# Fitting a nanobody to a putative integron gene cassette protein

The surface this nanobody covers combines short strands, the loops beside them and flanking helices, with hydrophobic patches bordered by polar and charged groups. It belongs to the target, a putative integron gene cassette protein from bacteria.

Target sequence: MVELTKEFLELEGVIARKSLLDAIQSDQSNPGCERRTFNFNLFDVEIDYVSGSVTVEDAISPCRDELVPLAAFLDVLRSV

Starting nanobody: QVQLVESGGGLVQPGGSLRLSCAASGFDFDDVTMGWYRQAPGKQRELVARFLEEGFGRYADSVKGRFTISGDNAKNTVYLQMNSLKPEDTAVYYCNAPDLSLGSSSGDYDYWGQGTQVTVSS

A model of the two together, with the target as the first chain:
Amino acid sequence: MVELTKEFLELEGVIARKSLLDAIQSDQSNPGCERRTFNFNLFDVEIDYVSGSVTVEDAISPCRDELVPLAAFLDVLRSV
Amino acid sequence: QVQLVESGGGLVQPGGSLRLSCAASGFDFDDVTMGWYRQAPGKQRELVARFLEEGFGRYADSVKGRFTISGDNAKNTVYLQMNSLKPEDTAVYYCNAPDLSLGSSSGDYDYWGQGTQVTVSS
């Protein structure tokens, strides 16, 4: 279920994980954003707070993508 | 086979409270993000609250500070605690779950409950 998300974090590293966690924590305190997009070197990530979902897409091989609940995405971010 | 069943609606006076429940079956609770929408007569359906994780919900501006969404993974259930109710909260409240297994966050692929009426009137 979260296999591409784990690959994303392995390849993009600690800075991507920290950027995502910081942004999500900030969004929790600030209600103005419904959607947030991150363009990393190898992957694109979109968080949709209206649906509560996250899309992780391989920017080089765009047929490779993964749609997960935000809670599952956060669990992966926290477990590394 | 997916079912969403709402309960807890009713008639309440302004300033009152209600607690809505939505029980889900037919999918893994970890694979969905449960939420509440409402539709008043003559208006479009609008997001009220989305359960993102325990202690983290997304709320419409009109209900912030008054409504709280929570979840119980063991029961595959989300709750909406509605406090300080106003007449403008009168609507049919719908439980919602996007079907993430189809690779889409569009409302066209979402699951919906039957709705439960909330009426706030003196």

Numbering runs sequentially along each chain and follows no antibody scheme. All structures here are computed, so every effect on binding is a prediction, not a measurement. Each step alters the incumbent, the best nanobody so far.

## CDR3 on the strands, CDR2 beside the helices

Step 1 is Leu100→Phe in CDR3, where leucine rests on target Ser53, Leu67 and Pro69. Predicted binding is about the same, and leucine stays. The ring also reaches target Val68, so the patch seems to accept either hydrophobic shape.

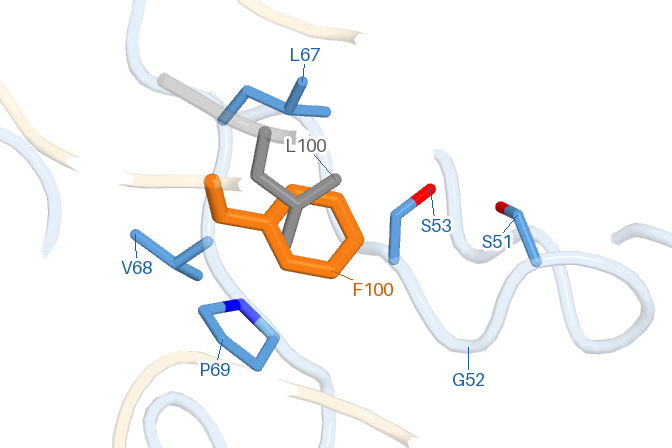
Leu100→Phe, with the old side chain gray, the new one orange and target residues, including Ser53, Leu67 and Pro69, blue. Throughout, dashed lines are the polar contacts of just the one model drawn; the text follows the consensus of the predictions, so the two can differ.

Step 2, Leu52→Phe, enlarges a CDR2 residue lying against target Tyr49 and Leu70. It is predicted to weaken binding greatly and is dropped. The variant cannot be placed reliably on the target; a rigid ring may be too bulky here.

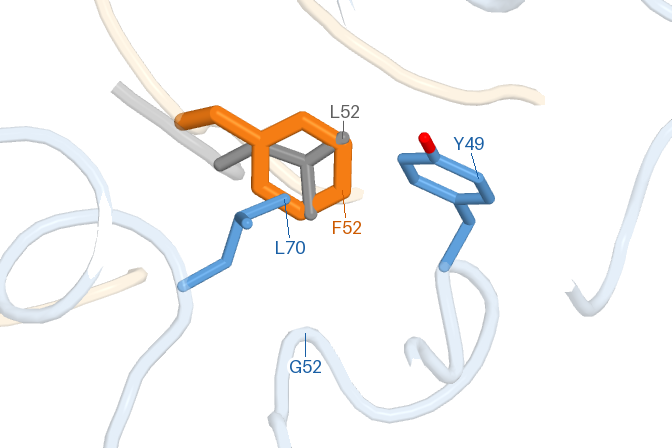
Leu52→Phe beside target Tyr49, Gly52 and Leu70.

In step 3, Pro98→Ile replaces a CDR3 proline that touches target Ser51. This is predicted to strengthen binding greatly, and the variant becomes the incumbent. Isoleucine touches the same serine, so the contacts do not explain the gain. Releasing proline's backbone constraint may let the loop settle better.

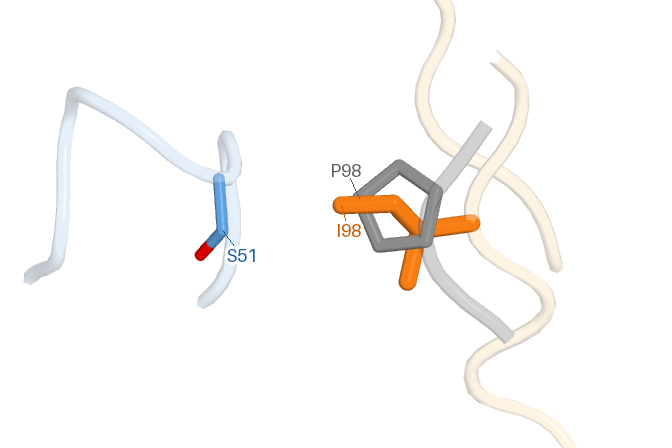
Pro98→Ile next to target Ser51.

Step 4 makes Glu53→Trp in CDR2, where glutamate touches target Leu74 and forms a salt bridge with target Arg78. The change is predicted to weaken binding sharply, so glutamate remains. Tryptophan lies against target Ala71, Leu74 and Arg78, while framework contacts with target Val50 and Pro31 disappear. The added packing probably cannot repay the lost charge pair.

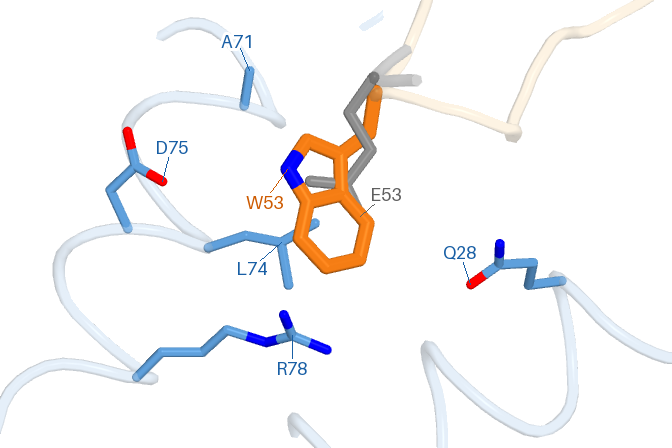
Glu53→Trp with target Ala71, Leu74 and Arg78.

Step 5 pairs Tyr59→Val in CDR2 with Gly103→Phe in CDR3. The tyrosine has no lasting target contact, and the glycine grazes target Leu67. Together the changes are predicted to weaken binding greatly, and neither is kept. No dependable bound arrangement emerges; either change might disturb its loop's shape.

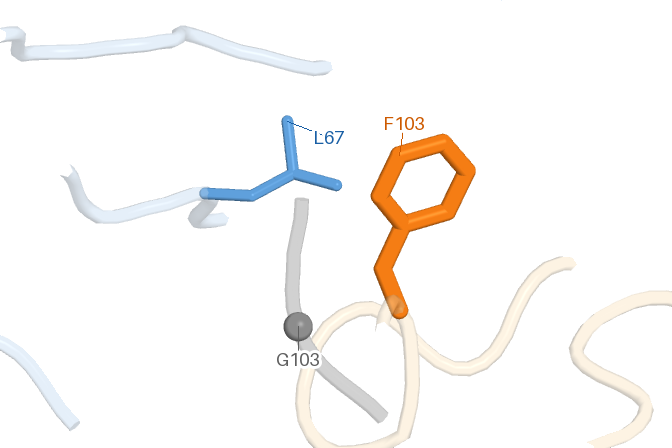
Gly103→Phe near target Leu67, with the variant laid onto the earlier pose.

Step 6 combines Arg50→Ser and Leu52→Met in CDR2. Arginine hydrogen-bonds to the backbone of target Val50 and lies along target Val50, Ser51 and Gly52, while leucine meets target Tyr49 and Leu70. The pair is predicted to weaken binding severely and is discarded. Its placement is uncertain, perhaps because neighboring supports are altered at once.

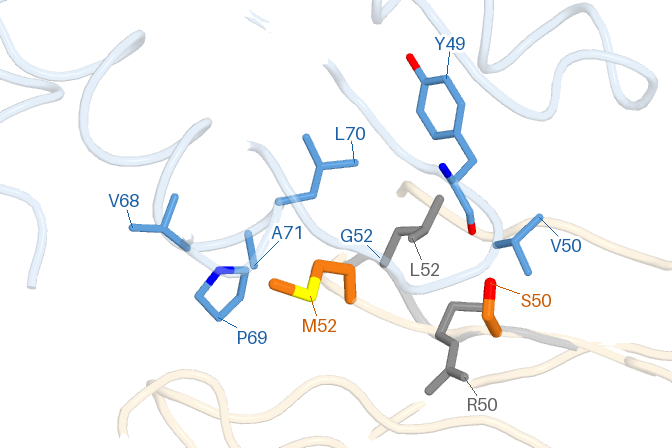
Arg50→Ser and Leu52→Met, overlaid on the earlier pose, near target Tyr49, Val50 and Leu70.

## The patch around target Tyr49 and the interface rim

Step 7, Phe56→Trp, enlarges a CDR2 ring that contacts target Ile24, Gln28 and Tyr49. It is predicted to strengthen binding and joins the incumbent. Tryptophan keeps those partners and adds target Leu70, and binder Arg58 now packs against target Glu34. Neighbors give up some contacts, including the hydrogen bond from binder Gly55 to target Gln28. An aromatic side chain bearing a polar group may suit this partly polar patch.

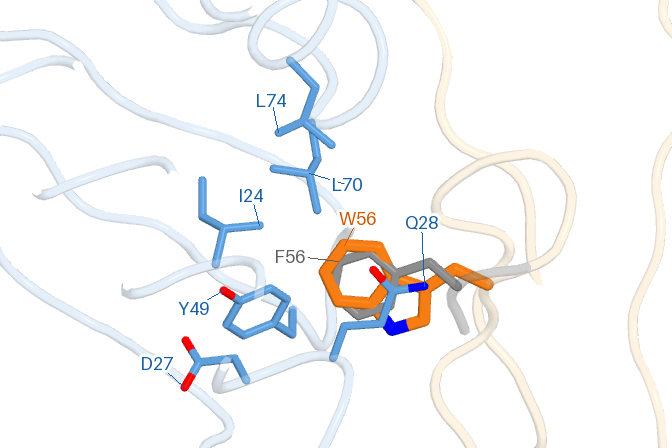
Phe56→Trp among target Ile24, Gln28, Tyr49 and Leu70.

In step 8, Asp30→Gln removes a CDR1 charge that only brushes target Pro69 and Ala72. Predicted binding hardly moves, and the incumbent stands. Glutamine just skims target Pro69, which suggests a peripheral position.

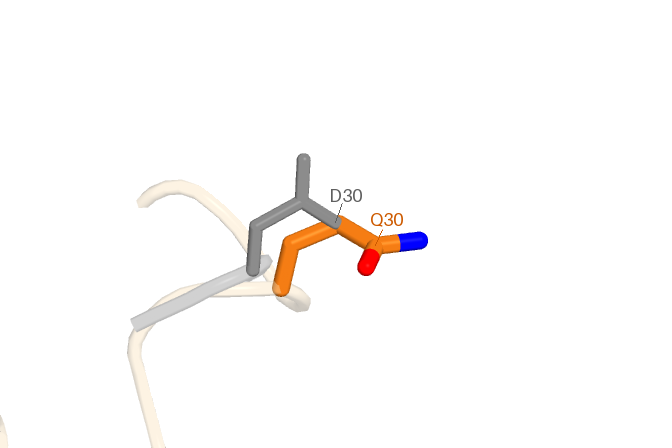
Asp30→Gln, with no target residue close enough to be drawn.

Step 9 tries Leu52→Met alone, at a leucine that now touches only target Leu70. The change is predicted to weaken binding, so leucine is retained. Methionine reaches target Tyr49 and Gly52 as well as Leu70, but its flexible chain may fit less snugly. More contacts need not mean a better fit.

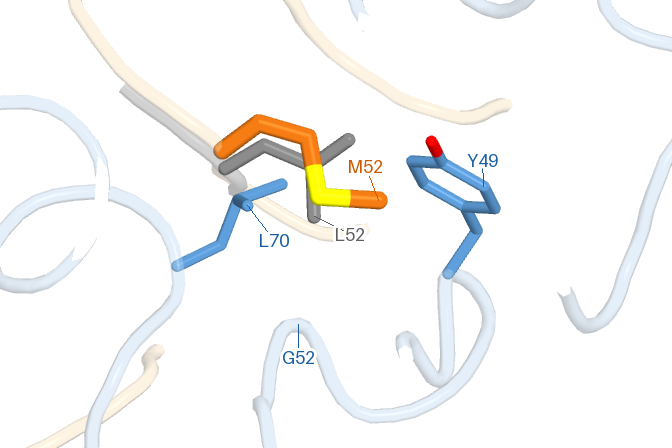
Leu52→Met against target Tyr49, Gly52 and Leu70.

Step 10 is Trp56→Tyr, replacing the ring that spans target Ile24, Gln28, Tyr49 and Leu70. Binding is predicted to stay much the same, and tryptophan remains. Tyrosine keeps only target Gln28, and binder Arg58 trades packing on target Glu34 for Pro31. Tryptophan's wider reach therefore seems dispensable.

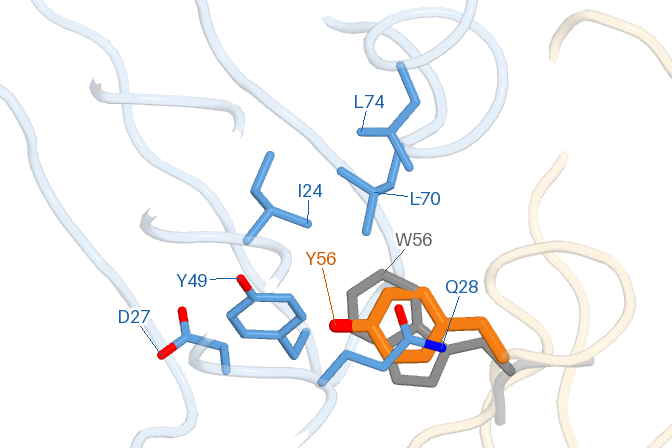
Trp56→Tyr with target Ile24, Gln28, Tyr49 and Leu70.

Step 11 joins Arg58→Tyr with Leu100→Phe. The CDR2 arginine hydrogen-bonds to the backbone of target Cys33 and touches target Glu34 and Tyr49; the leucine covers target Ser53 and Leu67 through Pro69. The pair is predicted to strengthen binding, and both changes are carried forward. Tyrosine lies on target Glu34, Tyr49 and Val50, phenylalanine covers target Ser53, Leu67 and Pro69, and binder Leu52 regains target Tyr49. Since Leu100→Phe made little difference earlier, ring packing at position 58 is the likelier cause, though that comparison used a different incumbent.

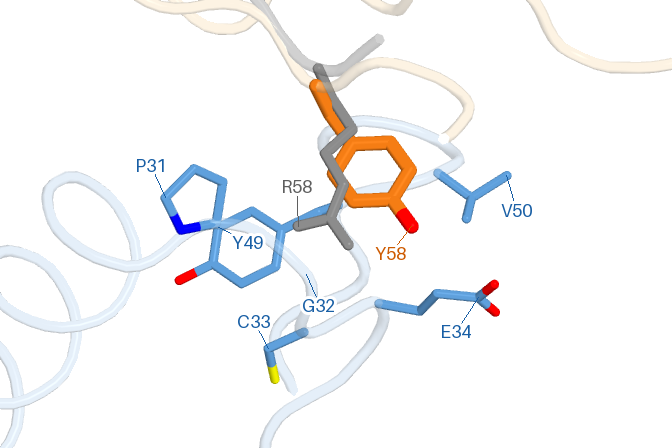
Arg58→Tyr beside target Cys33, Glu34, Tyr49 and Val50.

## The edges near target Leu67 and Glu34

Step 12 makes Ser105→Arg and Asp108→Phe in CDR3. Both old residues lightly touch target Leu67, and the serine also grazes target Asp65. The combination is predicted to weaken binding greatly and is set aside. Phenylalanine settles on target Leu67, Val68 and Pro69, arginine finds no stable partner, and the nanobody shifts. The new packing may come at the expense of the overall fit, but neither change can be singled out.

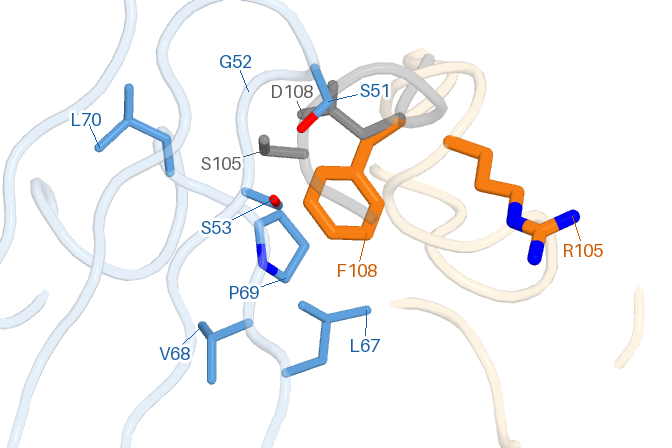
Ser105→Arg and Asp108→Phe near target Leu67, Val68 and Pro69, with the old binder laid onto the new pose.

In step 13, Ser104→Tyr enlarges a CDR3 residue in faint contact with target Asp65 and Leu67. Predicted binding is essentially unchanged, so serine stays. Tyrosine merely brushes those residues and target Glu66, probably burying little surface.

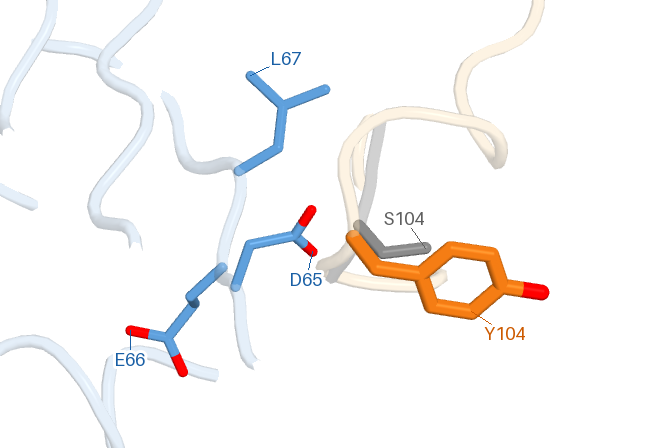
Ser104→Tyr near target Asp65, Glu66 and Leu67.

Step 14, Tyr58→Phe, removes the hydroxyl from the ring on target Glu34, Tyr49 and Val50. Little effect on binding is predicted, and tyrosine is kept. Phenylalanine contacts target Cys33, Glu34 and Tyr49, suggesting that the ring matters more than its hydroxyl.

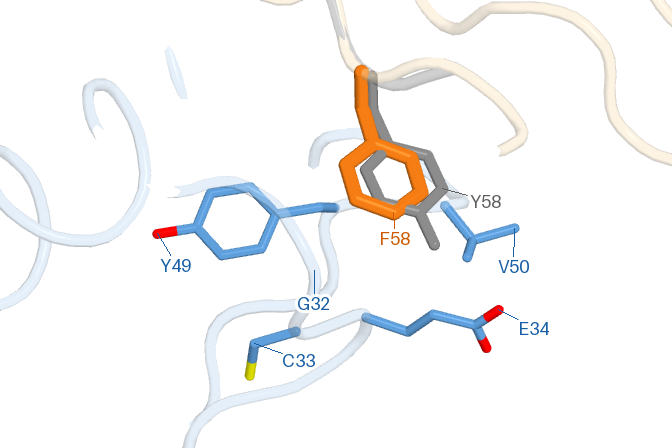
Tyr58→Phe with target Cys33, Glu34, Tyr49 and Val50.

Step 15 couples Leu102→Ser with Ser104→Arg in CDR3. The leucine has no persistent target partner, and the serine skims target Asp65 and Leu67. Predicted binding holds roughly level, leaving the incumbent in place. The new serine is also unengaged and arginine only grazes target Leu67, so these side chains probably face mostly solvent.

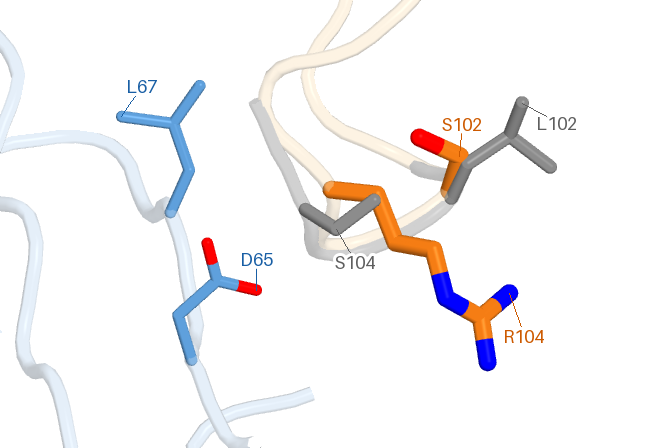
Leu102→Ser and Ser104→Arg near target Asp65 and Leu67.

## The target's Val50–Ser51 loop and its flanks

Step 16 isolates Arg50→Ser. Arginine hydrogen-bonds to the backbone of target Val50 and rests against target Val50 and Ser51. Shortening it is predicted to weaken binding, so arginine stays. Serine preserves the hydrogen bond but loses the packing, although binder Tyr58 gains target Cys33. Arginine's long chain apparently contributes by covering the loop.

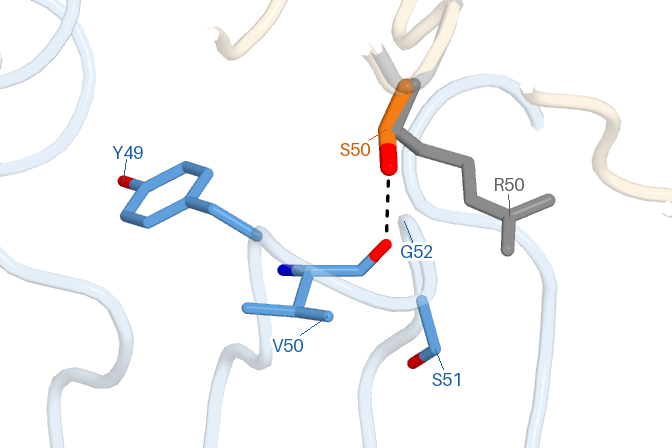
Arg50→Ser beside target Tyr49, Val50, Ser51 and Gly52.

Step 17 brings Phe100→Gln and Ser101→Leu. The ring covers target Ser53, Leu67 and Pro69, and the serine just reaches target Met1. These changes are predicted to weaken binding and are not adopted. Glutamine hydrogen-bonds to the backbone of target Ser51 and touches target Ser53, Val68 and Pro69, but leaves Leu67. Leucine finds no steady partner, and binder Asp31 loses target Met1. Reduced hydrophobic cover is a plausible cause, though either change could be responsible.

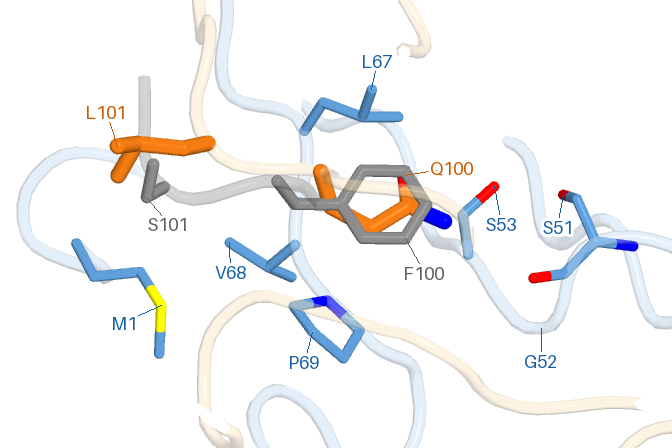
Phe100→Gln and Ser101→Leu with target Met1, Ser51, Ser53, Leu67 and Pro69.

In step 18, Leu52→Ile accompanies Trp56→Ser. Both old residues contact target Tyr49 and Leu70, and tryptophan also meets target Ile24 and Gln28. The pair is predicted to weaken binding, and the incumbent stands. Isoleucine retains only target Leu70, while serine hydrogen-bonds to target Gln28. Among other adjustments, binder Tyr58 leaves target Val50 and binder Glu53 sits near the like charge of target Asp75. Thinner packing around target Tyr49 may explain the loss, and both changes could contribute.

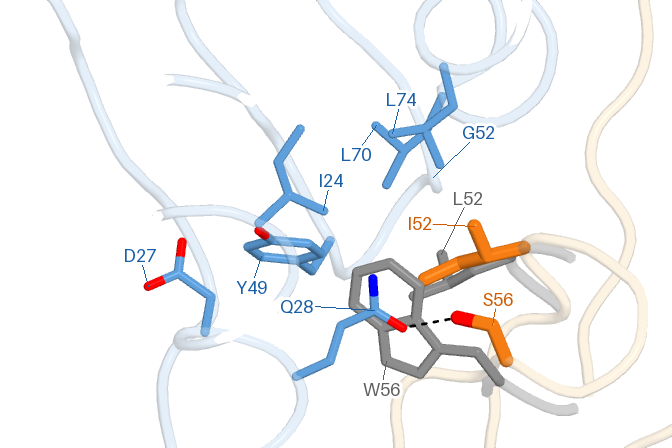
Leu52→Ile and Trp56→Ser among target Ile24, Gln28, Tyr49 and Leu70.

Step 19 combines Arg50→Gly and Phe100→Ser. Arginine holds target Val50 and Ser51, and phenylalanine lies over target Ser53, Leu67 and Pro69. Binding is predicted to weaken greatly, and both changes are rejected. The model yields no trustworthy complex, plausibly because packing is stripped from both CDR2 and CDR3.

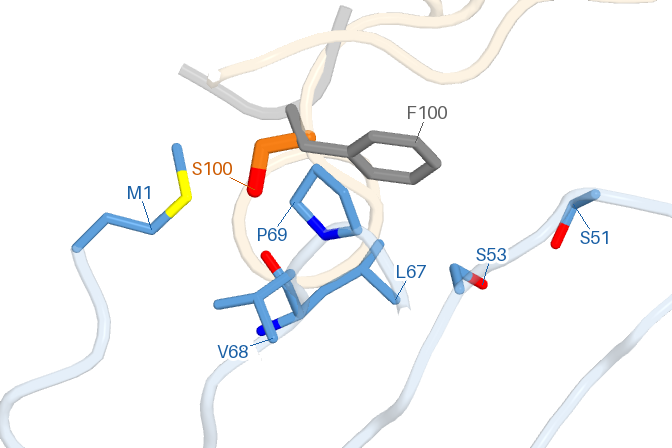
Phe100→Ser near target Ser53, Leu67 and Pro69, with the variant overlaid on the earlier pose.

## The whole interface

The best design overall is the incumbent from step 11, carrying Phe56→Trp, Arg58→Tyr, Pro98→Ile and Leu100→Phe. Together these are predicted to strengthen binding greatly over the start, and the interface is modeled with confidence.

Final nanobody: QVQLVESGGGLVQPGGSLRLSCAASGFDFDDVTMGWYRQAPGKQRELVARFLEEGWGYYADSVKGRFTISGDNAKNTVYLQMNSLKPEDTAVYYCNAIDFSLGSSSGDYDYWGQGTQVTVSS

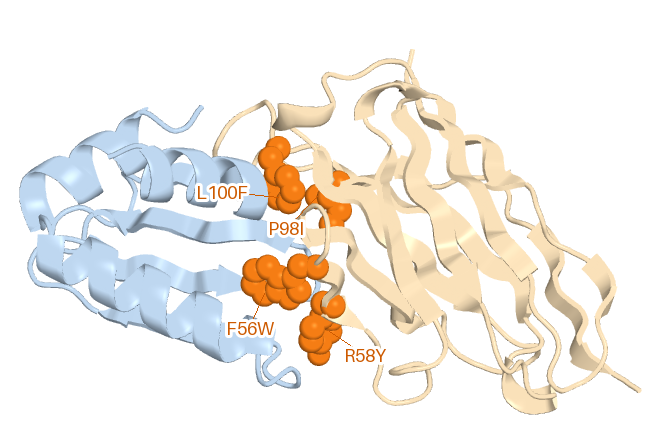
The final complex, with the target pale blue, the binder pale orange and side chains that differ from the start as orange spheres.

The predictions favor a binder that surrounds the target loop from Tyr49 to Ser51 with well-fitted side chains. In CDR2, that means a long arginine at 50, leucine at 52, glutamate at 53 facing target Arg78, tryptophan or tyrosine at 56, and tyrosine or phenylalanine at 58. In CDR3, they favor isoleucine over proline at 98, and leucine or phenylalanine at 100 to cover target Leu67 and Pro69. Binder Thr33 and Gly103 add hydrogen bonds to the target backbone at Ser51 and Leu67, respectively, though neither is tested alone.

The predictions argue against shortening binder Arg50, replacing binder Leu52 with phenylalanine or methionine, and trading the salt bridge for bulk. Paired changes also caution, less directly, against serine at binder position 56, polar side chains at 100, and bulky additions at 103, 105 and 108. The changes tried at the peripheral binder positions 30, 102 and 104 offer no clear predicted gain.